Design review of a nanobody against a ubiquitin Mut7-C domain-containing protein

The target was a ubiquitin Mut7-C domain-containing protein from a Candidatus Rokubacteria bacterium.

Target sequence: MERSGEAGGHPSRRSLADRRGAALRRGRRRVRRSLIVEVRLFATFTSYLPPRDRATGATALDVPAGATVDDVAVRLGIPEAMARVALVNGEDAGPERHLSAGDVVTLFPPLMGGV

Starting nanobody, numbered sequentially along the chain: QVQLVETGGGLVQTGGSLRLSCKASGRGLDLYTVGWFRQAPGKERDFVAKIIWGYGITTYADSVKGRFTISRDNASNMVYLLMNNLKPEDTAVYYCAALDYTKLGFRDPGNIDYWGQGTQVTVSS

All structures and changes in binding described here were computed, and none was measured in the laboratory.

The first variant made the substitution R107E in the nanobody's CDR3, and computed binding went down. R107 had rested against target E91 and formed a salt bridge with it. Glutamate could not be followed into the interface because the variant had no reliable pose, but replacing an attractive pair with two negative charges was the likely problem. The starting sequence remained the working design.

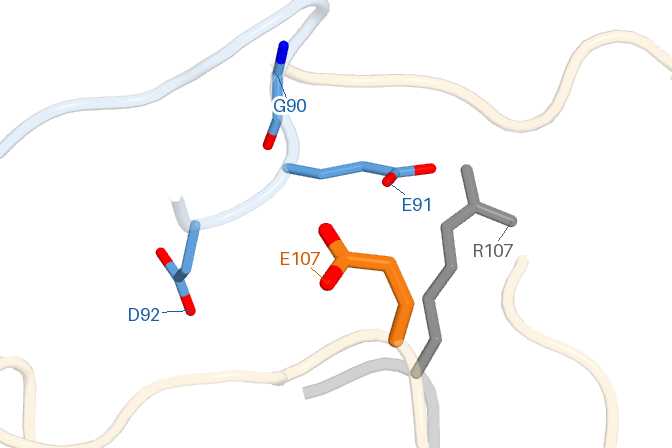
R107E near target G90, E91 and D92, with the old side chain in gray, the new one in orange and target residues in blue. These views use one predicted model apiece and draw its polar contacts as dashes; the text follows the consensus of the predictions, so the two can differ.

D100K, T102I and K103R, made together in CDR3, were predicted to be harmful. Binder D100 had made no consistent contact, while T102 grazed target V85 and K103 grazed target D92. Such faint contacts did not explain the loss, and the variant could not be placed with confidence. It was set aside.

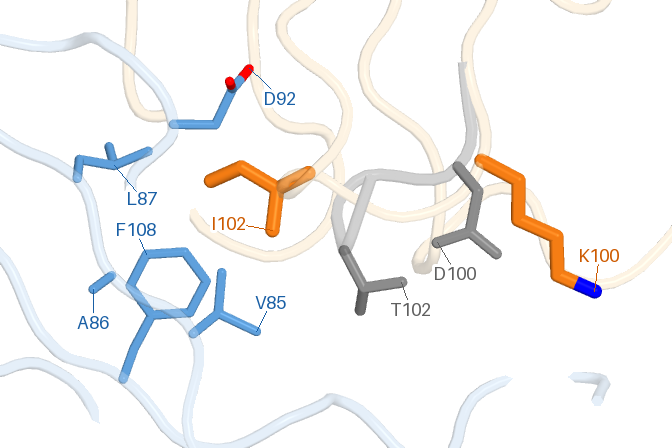
T102I and D100K laid onto the earlier design's pose, near target V85, L87, D92 and F108.

With D100H, G105R and F106I in CDR3, computed binding rose sharply. Binder G105 and F106 had both hydrogen bonded to target D92 through their backbones. Those bonds disappeared and R105 lay against D92, while H100 and I106 had no lasting contacts. In CDR2, Y55 gained contact with target A43 and I57 with target T106, although binder T59, Y101 and L104 each lost an interaction. A positive side chain plausibly suited the acidic E91 and D92 loop, but this variant alone could not apportion the credit. All three substitutions entered the working design.

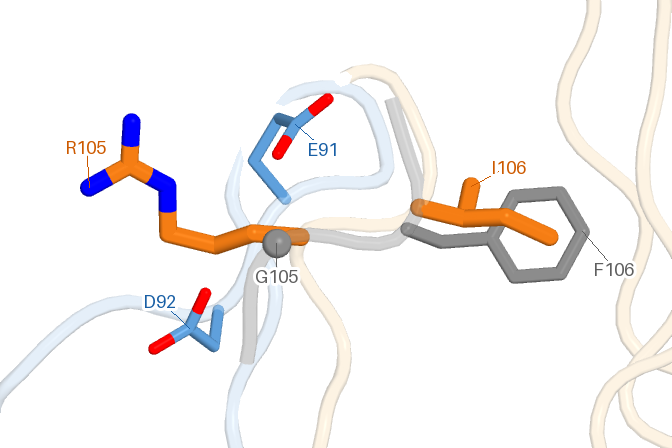
G105R and F106I beside target E91 and D92, with the old binder laid onto the new pose.

The next variant combined G54A, Y55F and I57K in CDR2 with L104F in CDR3, and computed binding fell steeply. Binder G54 had only brushed target L111, but Y55 had sat against target A43, F108, P109 and L111 and hydrogen bonded to the P109 backbone. Binder I57 had covered target F42, T106 and F108, and L104 had met target L87 and D92. No dependable pose emerged. Removing a hydroxyl and putting a charge on a largely hydrophobic patch were both plausible causes, and the variant was dropped.

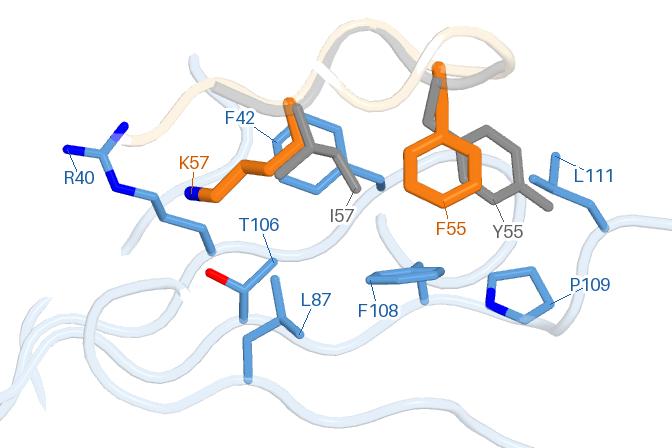
Y55F and I57K laid onto the earlier design's pose, near target F42, T106, F108, P109 and L111.

L31Q in CDR1, with Y101V and R107N in CDR3, lowered computed binding. Binder L31 had touched target L111 and G113, whereas glutamine kept only G113. Y101 had lain against target F108 and L111 and hydrogen bonded to the L111 backbone, but the shorter valine just skimmed P110, L111 and M112. N107 gave up the salt bridge to target E91 for hydrogen bonds to the G90 backbone and to D92. The pose shifted, bringing binder Y55 against target F42 and adding a bond from the I106 backbone to target D92. The new contacts apparently did not make up for those lost, and the working design stood.

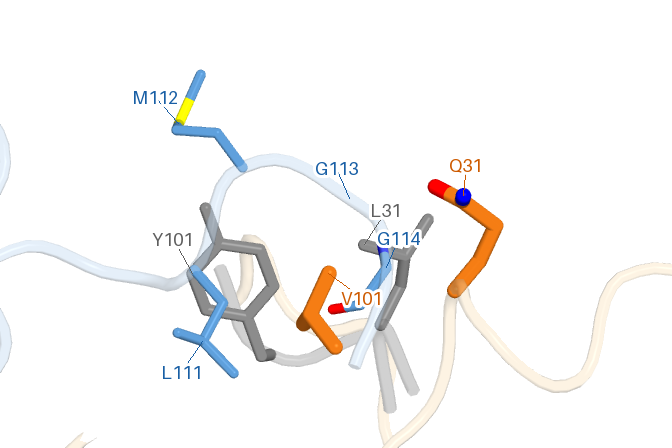
Y101V and L31Q near target L111, M112, G113 and G114, with the old binder laid onto the new pose.

Y55F on its own was predicted to be very harmful. Phenylalanine retained the ring that had met target A43, F108, P109 and L111, yet the variant had no credible pose. The only difference was the hydroxyl, which suggested that its hydrogen bond to the target P109 backbone helped fix CDR2 in place. This substitution could by itself have accounted for the earlier loss with G54A, I57K and L104F, so the effects of those three remained unknown. Tyrosine was kept.

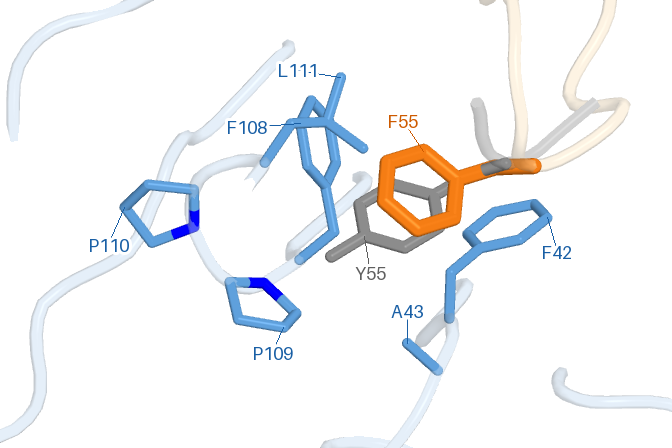
Y55F laid onto the earlier design's pose, near target F42, A43, F108, P109 and L111.

Computed binding dropped a long way when Y55Q, Y101K, L104W and R107P were combined. The variant removed both tyrosines that had bonded to the target backbone, the leucine beside target L87 and D92, and the arginine paired with target E91. Its placement was too uncertain to show new contacts. With so many interactions disturbed, no single substitution could be blamed, and none was retained.

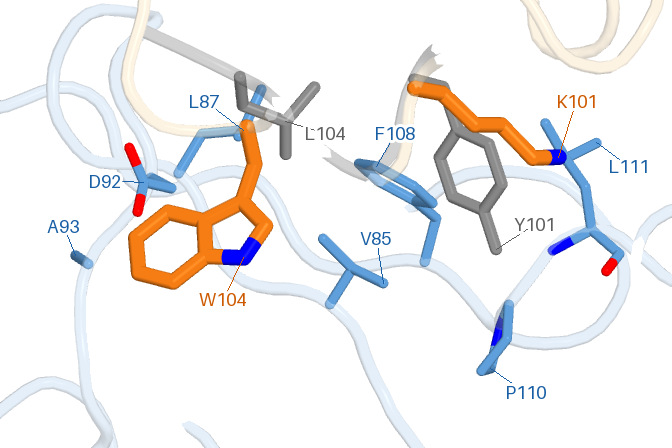
L104W and Y101K laid onto the earlier design's pose, near target V85, L87, D92, F108 and L111.

R105G, which restored the starting residue, was predicted to be harmful. Arginine had rested against target D92, and glycine made no stable contact. R105 therefore seemed to have supplied part of the earlier gain from three substitutions, perhaps by presenting a side chain to the acidic loop or by making CDR3 less flexible. It stayed in the working design.

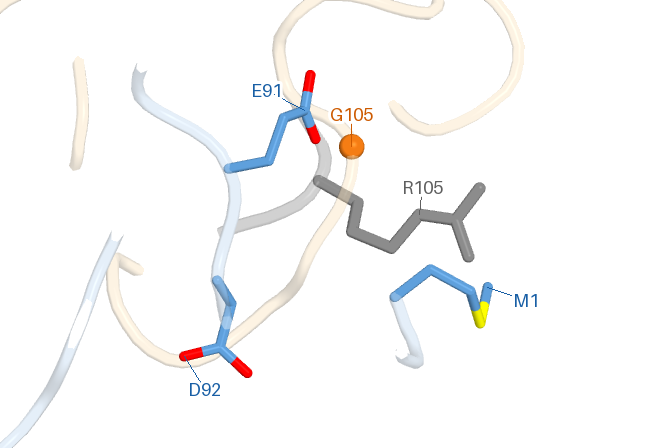
R105G with target M1, E91 and D92.

A variant carrying D30P, Y55R, Y101F and R105Q sent computed binding far down. Binder D30 in CDR1 had made only glancing contact with target L111, but the other substitutions removed both tyrosine hydroxyls and the charge beside target D92. No trustworthy pose was found. Arginine seemed a poor match for the hydrophobic surroundings of Y55, although its effect could not be separated from the rest. The variant was discarded.

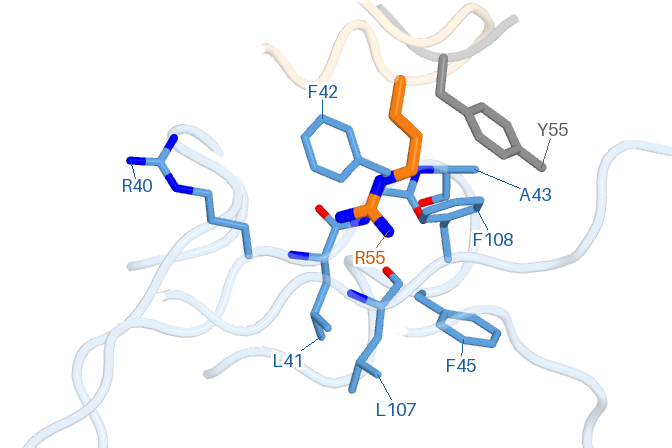
Y55R laid onto the earlier design's pose, near target R40, F42, A43 and F108.

K50Y, Y55Q and R105N together were also predicted to be strongly harmful. Binder K50 in CDR2 had hydrogen bonded to the backbone of target G90, and R105 had contacted target D92. At position 55, glutamine offered hydrogen bonding but no ring to lay against target F108 and L111. The pose was again unresolved, and the loss of Y55 left the cost of the other two substitutions unclear. The working design did not change.

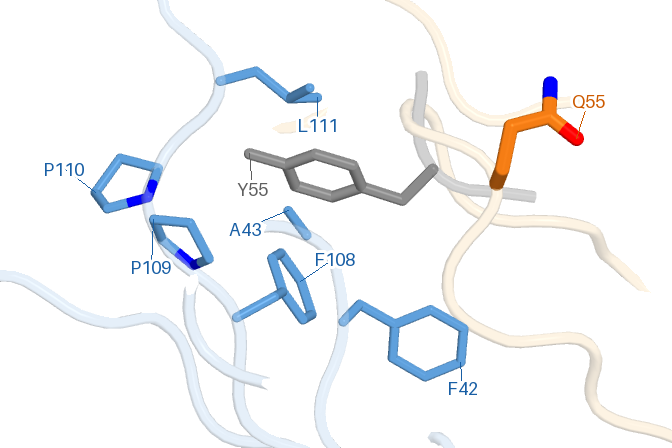
Y55Q laid onto the earlier design's pose, near target F42, A43, F108, P109 and L111.

The single substitution L104N raised computed binding. Asparagine preserved leucine's contacts with target L87 and D92 and added a hydrogen bond to D92. An amide of similar size probably suited this border between hydrophobic and acidic surface, and N104 joined the working design.

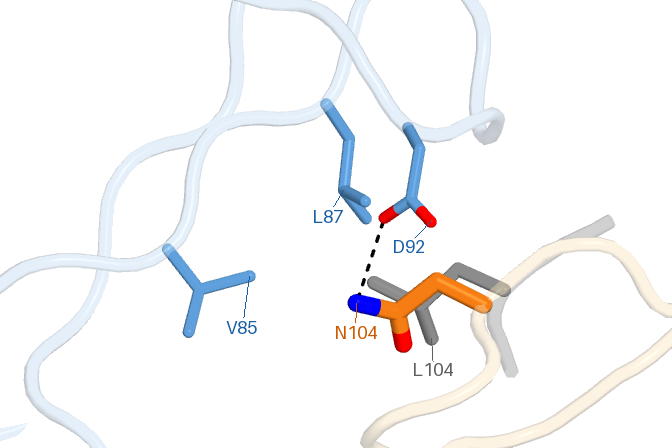
L104N beside target V85, L87 and D92.

N104A, R105S and I106F in combination were predicted to be harmless, with binding about the same. Alanine lost the contacts of N104 with target L87 and D92, and F106 lost the faint touch of I106 on target E91. However, S105 traded arginine's contact with D92 for a hydrogen bond to E91, and binder Y55 gained target F42. Gains and losses may have cancelled, which suggested that this stretch of CDR3 could meet the acidic loop in several ways. The variant was not adopted.

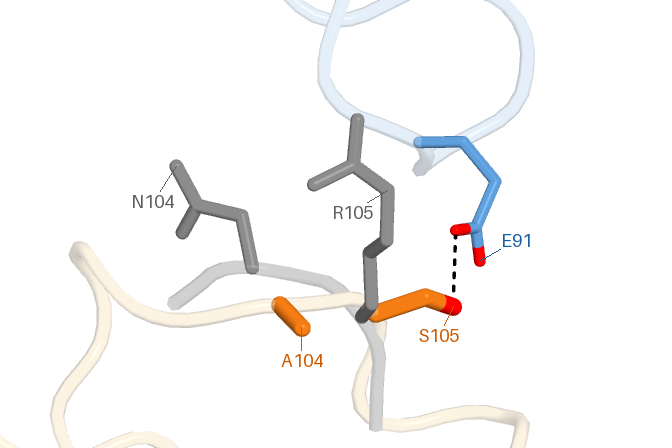
N104A and R105S near target E91, with the old binder laid onto the new pose.

Computed binding went up with D30N, T102R, K103R and N104M. Binder T102 had made no consistent contact, but R102 reached target V85 and formed a salt bridge with target D92, and neighbouring Y101 also gained V85. M104 gave up the contacts of asparagine, including its bond to D92. N30 only grazed target L111 and M112, and R103 lost lysine's slight contact with D92. R102 looked the likeliest contributor, having apparently taken over D92 from position 104. All four substitutions were carried into the working design.

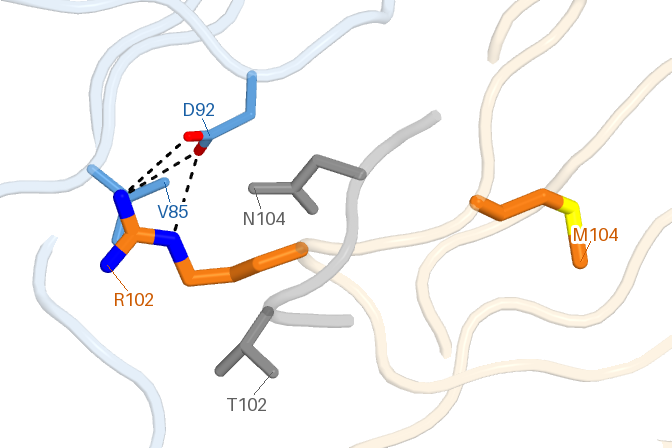
N104M and T102R near target V85 and D92, with the old binder laid onto the new pose.

Y101F alone brought a large fall in computed binding. Phenylalanine still touched target V85 and L111 but lost F108 and the hydrogen bond to the L111 backbone. Binder R102 also lost its contacts with target V85 and D92, and the I106 backbone lost a bond to target E91. New contacts from binder M104 to target L87 and from R107 to target E91 did not compensate. The tyrosine hydroxyl thus appeared to position the surrounding loop, and Y101 was retained.

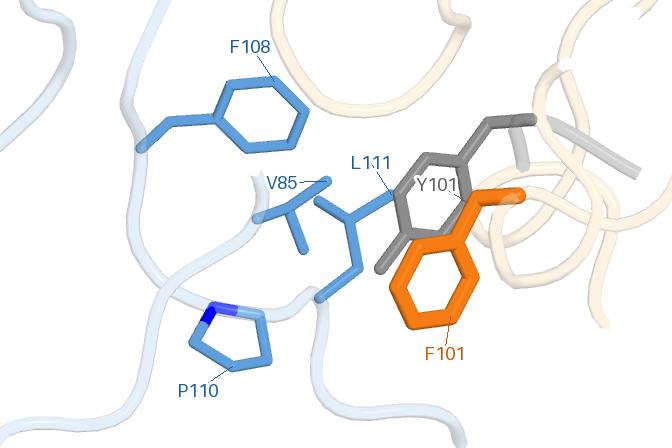
Y101F among target V85, F108, P110 and L111.

R102I was predicted to be highly harmful. Isoleucine kept neither the salt bridge to target D92 nor the contact with target V85. Binder I106 also came away from target E91, though R107 gained contact there. Like the original threonine, isoleucine was short and uncharged, which supported the idea that arginine's reach and charge had driven the earlier gain. R102 stayed.

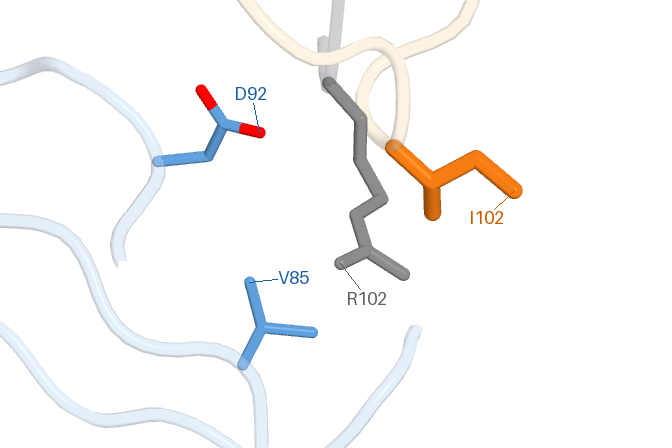
R102I beside target V85 and D92.

R105K left computed binding essentially unchanged. By this stage binder R105 only brushed target E91, and lysine did likewise. Either long, positive side chain seemed acceptable at this edge of the interface, and the working design kept arginine.

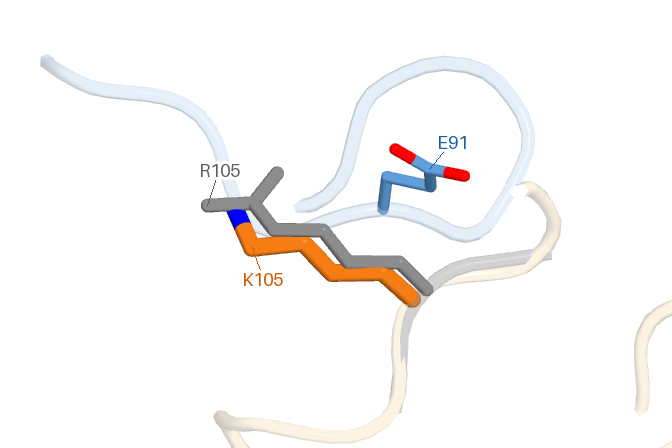
R105K beside target E91.

The best design overall carried D30N, D100H, T102R, K103R, L104M, G105R and F106I relative to the start. Its computed binding was far higher, and its interface was predicted with confidence.

Final nanobody sequence: QVQLVETGGGLVQTGGSLRLSCKASGRGLNLYTVGWFRQAPGKERDFVAKIIWGYGITTYADSVKGRFTISRDNASNMVYLLMNNLKPEDTAVYYCAALHYRRMRIRDPGNIDYWGQGTQVTVSS

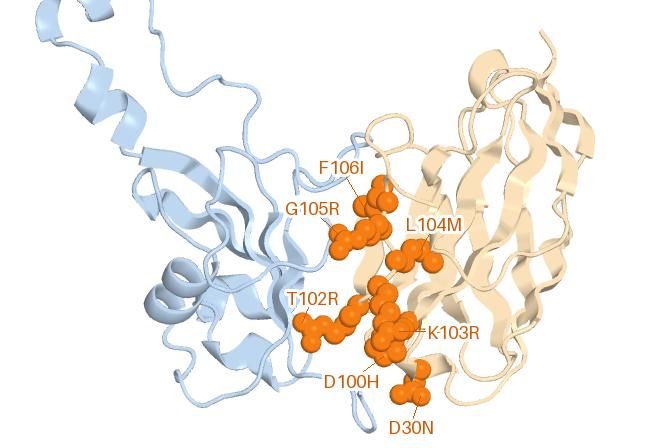
The whole final complex, with the target in pale blue, the binder in pale orange and side chains that differ from the start as orange spheres.

The predictions favored a binder that covered the target's hydrophobic surface while hydrogen bonding to the backbone beside it. Binder Y55 and Y101 did both, lying against target F108 and L111 and bonding to the backbones of P109 and L111 respectively. Every variant that replaced either tyrosine lowered computed binding, and even phenylalanine was very costly. Binder I57 on target F42, T106 and F108, L31 on target L111 and G113, and K50 and T59 at target G90 completed this surface, though none was tested alone.

At the target's acidic loop, the predictions favored long, positive side chains, with binder R102 paired to D92 and R107 to E91, while I106 bonded to E91 through its backbone. Binder positions 104 to 106 were more tolerant, with asparagine helpful at 104 before R102 arrived and lysine as good as arginine at 105. The changes to avoid were removing either tyrosine hydroxyl, putting a short hydrophobic residue at 102 or glycine at 105, and placing a negative charge at 107.